How can one small protein grip a surface that combines an exposed strand edge, nonpolar patches on helices, and charges of both signs? That is the problem this site on human FERM and PDZ domain-containing protein 2 (FRMPD2) poses for a nanobody.

Target sequence: RDLCVVLLNGQHLEVKCDVESTVGAVFNAVTSFANLEELTYFGLAYMKSKEFFFLDSETRLCKIAPEGWREQPQKTSMNTFTLFLRIKFFVSHYGLLQHSLTRHQFYLQLRKDILEERLYCNEEILLQLGVLALQAEFGNYPKEQVESKPYFHVEDYIPASLIERMTALRVQVEVSEMHRLSSALWGEDAELKFLRVTQQLPEYGVLVHQVFSEKRRPEEEMALGICAKGVIVYEVKNNSRIAMLRFQWRETGKISTYQKKFTITSSVTGKKHTFVTDSAKTSKYLLDLCSAQHGFNAQMG

Starting nanobody: EVQLVESGGGLVQPGGSLTLSCAASGFTFSDYALAWYRQAPGKKRELVAGITSGGSTVYMDSVKGRFTISRDNAKNSVYLQMNSLRAEDTAVYYCAKEFGYDTLTGTYYFDYWGQGTLVTVSS

The predicted pose of the binder on its target:
Amino acid sequence: RDLCVVLLNGQHLEVKCDVESTVGAVFNAVTSFANLEELTYFGLAYMKSKEFFFLDSETRLCKIAPEGWREQPQKTSMNTFTLFLRIKFFVSHYGLLQHSLTRHQFYLQLRKDILEERLYCNEEILLQLGVLALQAEFGNYPKEQVESKPYFHVEDYIPASLIERMTALRVQVEVSEMHRLSSALWGEDAELKFLRVTQQLPEYGVLVHQVFSEKRRPEEEMALGICAKGVIVYEVKNNSRIAMLRFQWRETGKISTYQKKFTITSSVTGKKHTFVTDSAKTSKYLLDLCSAQHGFNAQMG
Amino acid sequence: EVQLVESGGGLVQPGGSLTLSCAASGFTFSDYALAWYRQAPGKKRELVAGITSGGSTVYMDSVKGRFTISRDNAKNSVYLQMNSLRAEDTAVYYCAKEFGYDTLTGTYYFDYWGQGTLVTVSS
Repeated sequence: RDLCVVLLNGQHLEVKCDVESTVGAVFNAVTSFANLEELTYFGLAYMKSKEFFFLDSETRLCKIAPEGWREQPQKTSMNTFTLFLRIKFFVSHYGLLQHSLTRHQFYLQLRKDILEERLYCNEEILLQLGVLALQAEFGNYPKEQVESKPYFHVEDYIPASLIERMTALRVQVEVSEMHRLSSALWGEDAELKFLRVTQQLPEYGVLVHQVFSEKRRPEEEMALGICAKGVIVYEVKNNSRIAMLRFQWRETGKISTYQKKFTITSSVTGKKHTFVTDSAKTSKYLLDLCSAQHGFNAQMG
Repeated sequence: EVQLVESGGGLVQPGGSLTLSCAASGFTFSDYALAWYRQAPGKKRELVAGITSGGSTVYMDSVKGRFTISRDNAKNSVYLQMNSLRAEDTAVYYCAKEFGYDTLTGTYYFDYWGQGTLVTVSS
């Protein structure tokens, strides 16, 4: 049987496996192909409703595969089984990563998350990151540049929402001018500066998942951000999220689930904060993700 | 409704063995950790053994090597095999289901207790 694994460089890897194969077997094959050695930060995820859900290594592929994948070896667009190699655990500083290839994977995911608007920051930082990505690929501003002729596609470096707000022409001009005025920087050095900037962002390393208030109003869409430092509660409005509460792990105390409900009981105030998820399985996943992120944080400290 | 029903307790001589069973219902059994706790007269309830959904186990120091926790996801059941029993093992034994995660201790914690099953170790 075949499944597709999307790598962070955009490559689609076809993996041949048995119907009884586990996620762990696929993970080992993919990371070996990619020559990754620092494996503890990575996982395989599936995408549901534009969110990534990480899989346990013991999970059998047949339990998560689309209908018909097991019985029908011929692929169609409706039964294509796709997983994603993603970073699950984000180090506080890129210097903790021992291998340049690992740092490159962090750069690739952070760049992709910026472009796909999973990681938000203000307009000034978005332009700065775009220039750093341009420098990583092309180095210095081209000395033989014809002033009015573009040398890059703005969509490859700047998120669509900013392009729409500023216009493509203005983005082109501003990014080009910033590139022209920038210090000589290219390749890995530009990627490291990109990492340095992104690791300072409030949402760096935050895994965001949709939840809802216990109230039944649609306007009360919310999200939980789960990261090494703790949990962030967001209110979501007009495709924008606003942090309402932040819990460090020591402030979180107890996390519990019941059916579709996910509850944080603050260790400081004793107050309970309850959220509704789409299923008991999602509630359990969020609790396990909190446990995993908390454990990672303890190892970092 | 989450239900946990313990069985298998009884009177046994020191050095003897017992197997405790716990039948579970009202939740997706395979997704959750299960644990055995015990409470001796006049003492606080204490963790004896736990088993994760993936099958990893933990034991209190005094029972390591003597007790074995196991689970059967097809039967929605968790077991405690108790060997080389001692008088200090006398207690009511409770089965419990994972309820949450405690960030102060870094451990999963349990609730939804059964009625308990009495184990008495006496000559």

All structures and effects on binding described here are computed predictions, not laboratory measurements. Numbering runs sequentially along each chain, without an antibody scheme. Each candidate alters the nanobody and is compared with the baseline, the best design so far.

Problem: What happens when p.Thr103Tyr and p.Thr107Glu enter the starting design's CDR3 loop?

Solution: The pair is expected to hurt greatly. Binder Thr103 originally hydrogen-bonds to the backbone of target Trp249 and Gly253 and nestles against Thr252 and His294, while binder Thr107 has no lasting contact. The candidate cannot be placed reliably, so there are no new contacts to explain the loss.

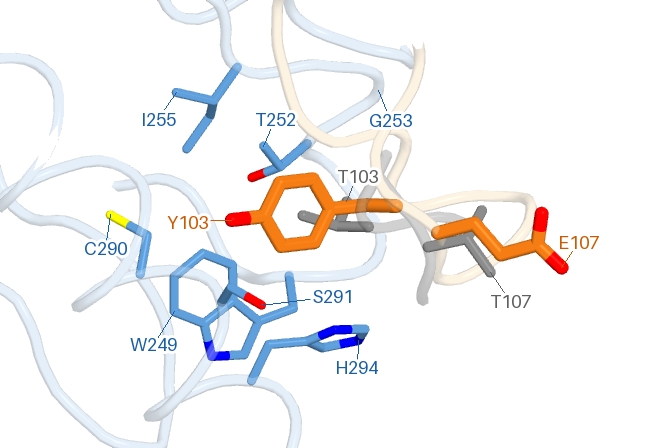
Close-up of p.Thr103Tyr and p.Thr107Glu with target Trp249, Gly253 and His294; old side chains are gray, new ones orange and target residues blue. Each close-up shows one of several predicted models, with close polar atoms joined by dashes; only those that persist from model to model count as bonds in the text.

Problem: How does p.Thr103Ser fare alongside p.Leu104Tyr?

Solution: This candidate is expected to hurt. The nanobody shifts, and its Ser103 bonds to the backbone of target Thr257 and rests against Tyr258. Binder Tyr104 finds no stable partner to replace leucine's contact with target Arg250.

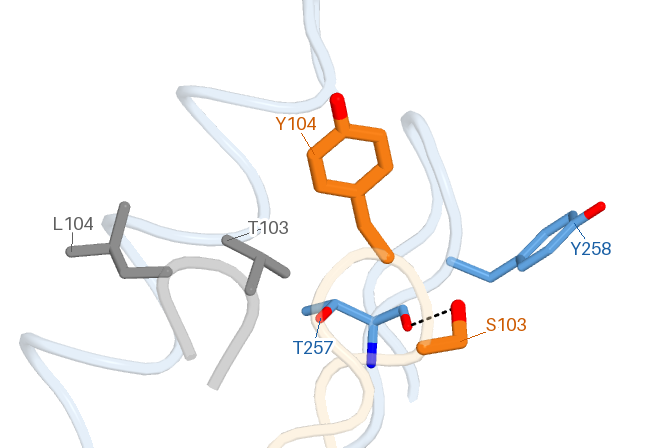
The old binder overlaid on the new pose for p.Thr103Ser and p.Leu104Tyr, with target Thr257 and Tyr258.

Problem: What if p.Thr103Ser comes with p.Thr28Asp?

Solution: Little difference is predicted. Binder position 28 has no consistent contact in either form, and Ser103 again moves to target Thr257 in an altered pose. Serine keeps threonine's hydroxyl but lacks its methyl group, which may help seat the loop in its original place.

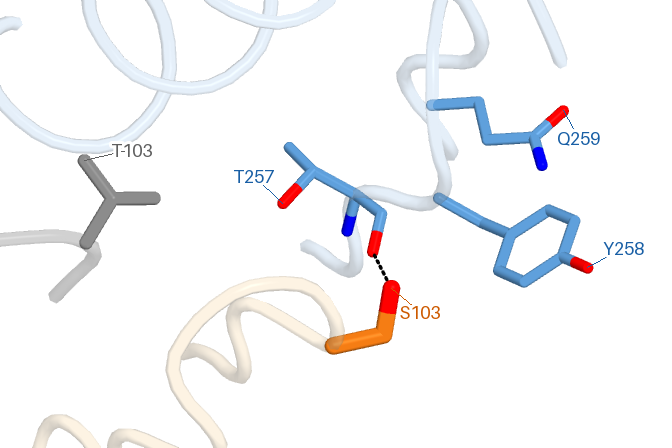
The change p.Thr103Ser with target Thr257, Tyr258 and Gln259, the old binder laid over the new pose.

Problem: What comes of combining p.Thr103Ser, p.Leu104Met and p.Thr107Glu?

Solution: The expected effect is neutral, so the starting design remains the baseline. In another shifted pose, binder Ser103 bonds to target Thr257, Met104 meets target Gln259 instead of Arg250, and Glu107 gains a salt bridge to target Lys284. These contacts may offset those surrendered.

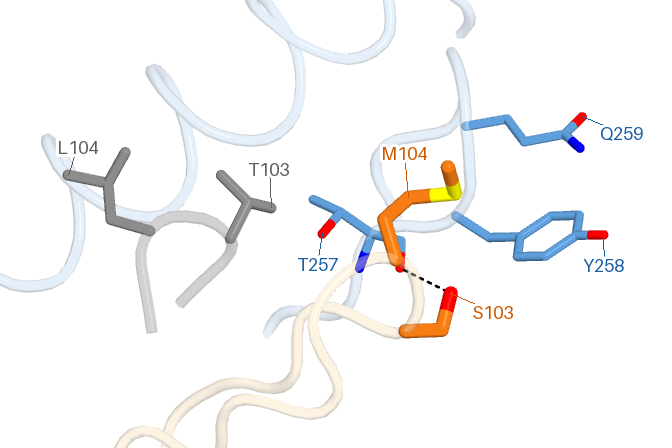
Target Thr257, Tyr258 and Gln259 with p.Thr103Ser and p.Leu104Met, the old binder superimposed on the new pose.

Problem: How do p.Ala33Arg and p.Leu104Glu affect the design?

Solution: They are expected to help, and both enter the baseline. Where alanine has no stable contact, binder Arg33 in CDR1 forms a salt bridge with target Asp288, despite lying near the positive Lys284. Binder Glu104 gives up the contact with target Arg250 and only grazes Gly253 and Ser267. The new charge pair is a plausible cause, although neither change is tested alone.

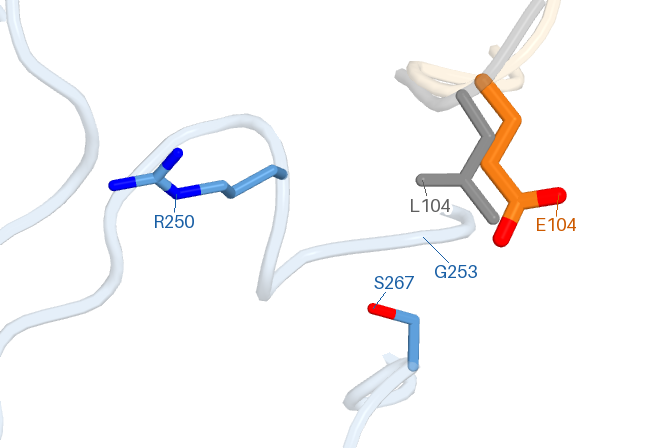
Close-up of p.Leu104Glu with target Arg250, Gly253 and Ser267.

Problem: What follows from p.Arg33Ala, p.Thr103Tyr and p.Glu104Leu?

Solution: Together they are expected to hurt badly, and the baseline stands. Binder Ala33 loses the bridge to target Asp288, and Leu104 merely brushes target Gly253. Binder Tyr103 lies against target Trp249, His294 and the stretch from Thr252 to Ile255, but loses threonine's side-chain hydrogen bonds. Elsewhere, binder Asp31 loses its bridge to target Lys63, and Tyr101 leaves target Leu287. The ring may be too bulky, though the two reversions could share the blame.

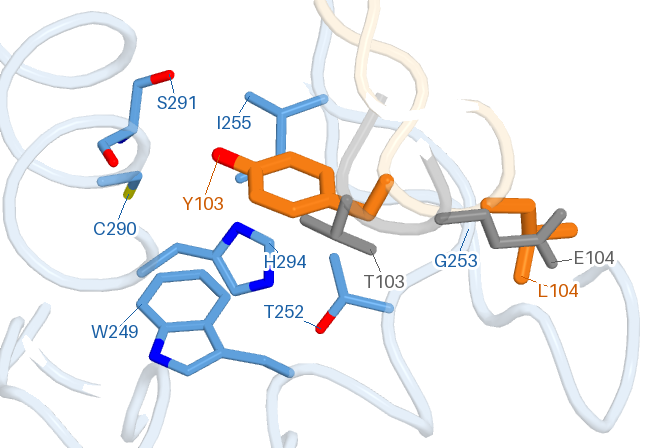
The changes p.Thr103Tyr and p.Glu104Leu with target Trp249, Gly253, Ile255 and His294.

Problem: What is the effect of p.Asp31Glu, p.Gly50Tyr, p.Phe99Thr and p.Thr103Val?

Solution: The set is expected to help slightly and is carried forward. Binder Val103, similar in shape to threonine, keeps the backbone bond to target Gly253 and fits against Trp249, Thr252, Ile255 and His294, suggesting that a hydroxyl is dispensable here. Binder Thr99 retains the backbone bond to target Thr257 but loses the ring's contact with Ser256. Binder Glu31 touches target Lys281 without aspartate's bridges to it and Lys63, and binder Tyr50 gains no partner. No single change can be credited.

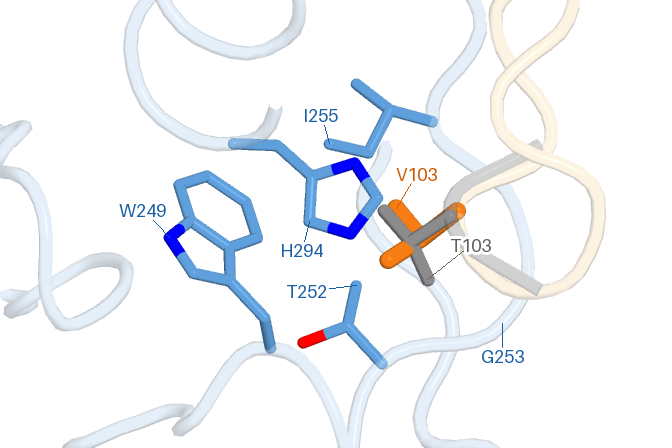
Close-up of p.Thr103Val with target Trp249, Thr252, Ile255 and His294.

Problem: Where do p.Ser30Asp, p.Glu31Asp and p.Glu104Ala lead?

Solution: Predicted binding stays about level, and none is kept. Binder Asp31 regains the bridge to target Lys63, which Asp30 now skims, while binder position 104 remains marginal. Possibly cancelling that gain, binder Arg33 loses its bridge to target Asp288, and binder Ser56 its hydrogen bond to target Glu58.

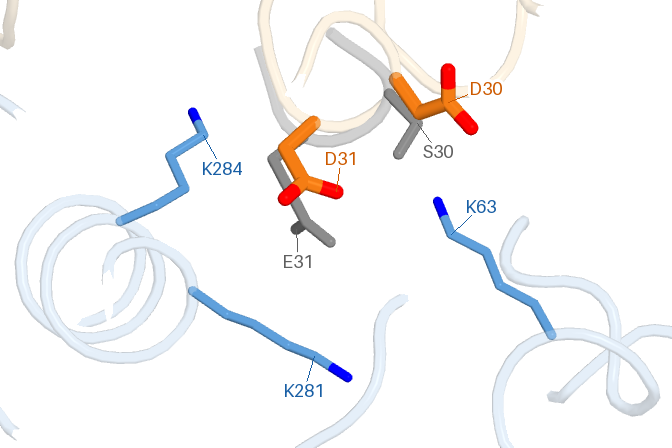
Target Lys63, Lys281 and Lys284 with p.Glu31Asp and p.Ser30Asp.

Problem: What do p.Ser53His and p.Phe110Tyr do?

Solution: They are expected neither to help nor to hurt, leaving the baseline intact. Unlike serine, binder His53 in CDR2 reaches target Asp56 and hydrogen-bonds to it, while binder position 110 stays unengaged. Binder Glu31 gains a bridge to target Lys63, but Arg33 loses its bridge to target Asp288, perhaps an even trade.

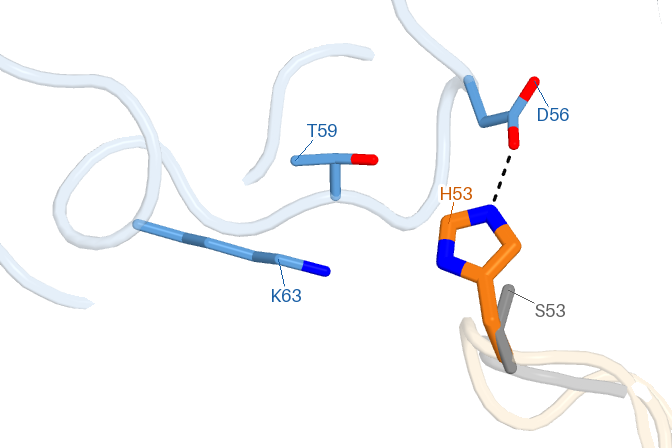
Close-up of p.Ser53His with target Asp56, Thr59 and Lys63.

Problem: How does p.Ser53His fare with p.Thr99Val and p.Thr107Lys?

Solution: No appreciable effect is expected, and the candidate is set aside. Binder His53 again bonds to target Asp56, and position 107 has no regular partner before or after. Binder Val99 preserves the bond to target Thr257, which uses only backbone atoms. The contacts do not explain why the added histidine bond brings no gain.

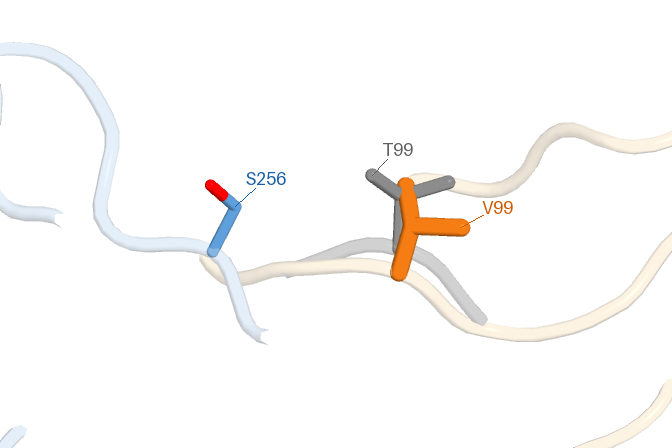
Close-up of p.Thr99Val with target Ser256.

Problem: What results from joining p.Ser30Asp, p.Glu31Asp, p.Ser53His and p.Thr107Lys?

Solution: This combination is expected to help and becomes the baseline. Binder Asp31 bridges to both target Lys63 and Lys281, where glutamate only leans on Lys281. Binder His53 bonds to target Asp56 and also settles against Glu58 and Thr59. Binder Asp30 just reaches target Lys63, and binder Lys107 remains free. Each change has appeared in a neutral candidate, so the benefit may depend on CDR1 and CDR2 engaging together.

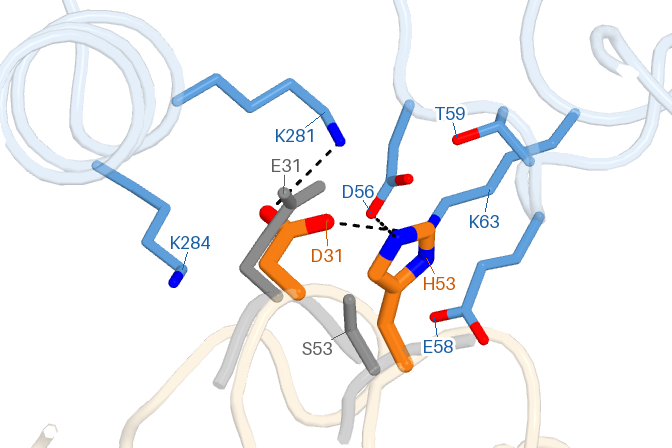
The changes p.Glu31Asp and p.Ser53His with target Asp56, Glu58, Thr59, Lys63 and Lys281.

Problem: What does p.Asp102Gln do alone?

Solution: Modelled binding is essentially unchanged, so aspartate stays. Either side chain lies against target Lys254, suggesting that a negative charge is unnecessary. Glutamine adds a hydrogen bond to the backbone of target Gly253, but losses elsewhere include binder Val103's contact with target Ile255 and binder Tyr108's bond to target Ser291.

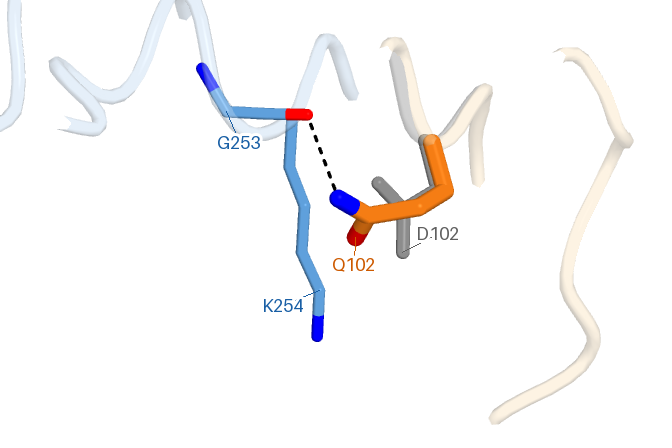
Close-up of p.Asp102Gln with target Gly253 and Lys254.

Problem: How does the design respond to p.Thr52Tyr?

Solution: The change is expected to hurt and is dropped. Binder Thr52 hydrogen-bonds to target Glu58, which tyrosine hardly contacts, probably because its hydroxyl sits much farther from the backbone. Although binder Gly55 picks up a backbone bond to that glutamate, binder His53 loses touch with it, and Asp31 loses its bridge to target Lys281.

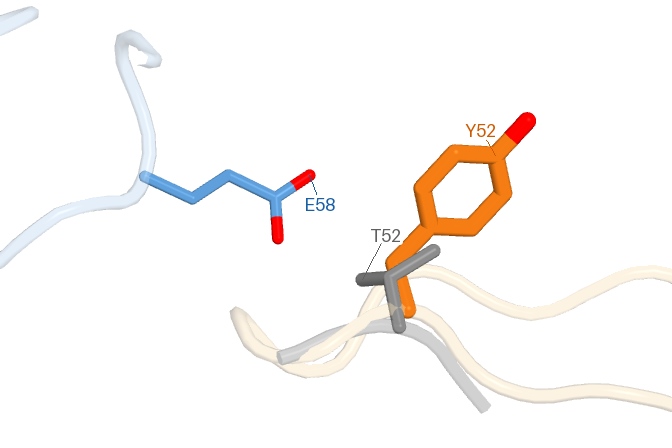
Close-up of p.Thr52Tyr with target Glu58.

Problem: What about p.Glu104Ala with p.Phe110Tyr?

Solution: The prediction is about the same, and the baseline holds. Binder Ala104 has a lighter contact with target Gly253 than glutamate does, and binder position 110 remains unengaged. Neither side chain appears central to the interface.

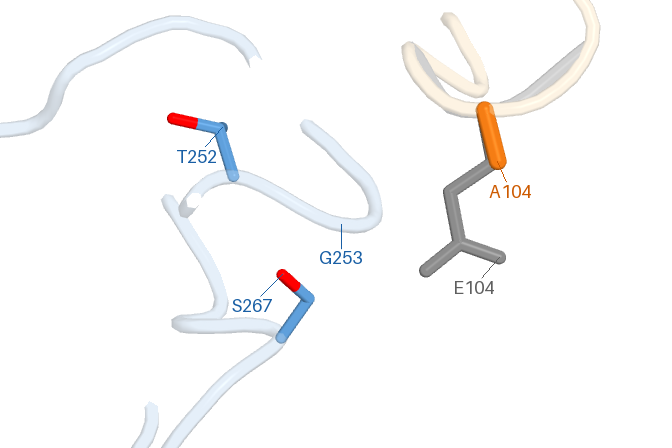
Close-up of p.Glu104Ala with target Thr252, Gly253 and Ser267.

The best design overall carries p.Ser30Asp, p.Ala33Arg, p.Gly50Tyr, p.Ser53His, p.Phe99Thr, p.Thr103Val, p.Leu104Glu and p.Thr107Lys. Relative to the start, these are expected to help greatly, and the interface is modelled with confidence.

Final nanobody: EVQLVESGGGLVQPGGSLTLSCAASGFTFDDYRLAWYRQAPGKKRELVAYITHGGSTVYMDSVKGRFTISRDNAKNSVYLQMNSLRAEDTAVYYCAKETGYDVETGKYYFDYWGQGTLVTVSS

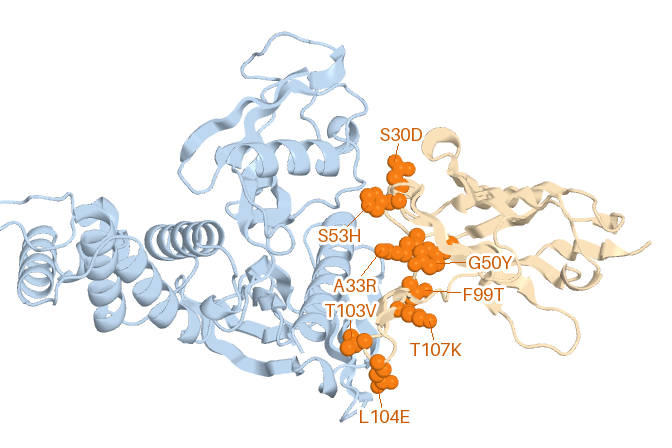
The whole final complex, with the target pale blue, the binder pale orange and side chains that differ from the start as orange spheres.

The predictions favor a CDR3 whose backbone at positions 99, 101 and 103 pairs with the target strand at Thr257, Ile255 and Gly253. Binder Tyr101 and Tyr108, never varied here, cover target Leu287 and Ser291 while offering hydrogen bonds. Binder position 103 seems best served by a small branched side chain, valine or threonine, whereas 99 and 102 are more tolerant.

Around this core, the predictions favor matched polar partners: binder Asp31 for target Lys63 and Lys281, binder Arg33 for target Asp288, and binder Glu98 for target Lys284. In CDR2, Thr52, His53 and Ser56 supply hydrogen bonds to the target's acidic Asp56 and Glu58. The choices to avoid are tyrosine at binder position 52 and probably at 103, where it appears only alongside other changes. Serine at 103 also warrants caution, since every candidate carrying it is modelled in a different pose.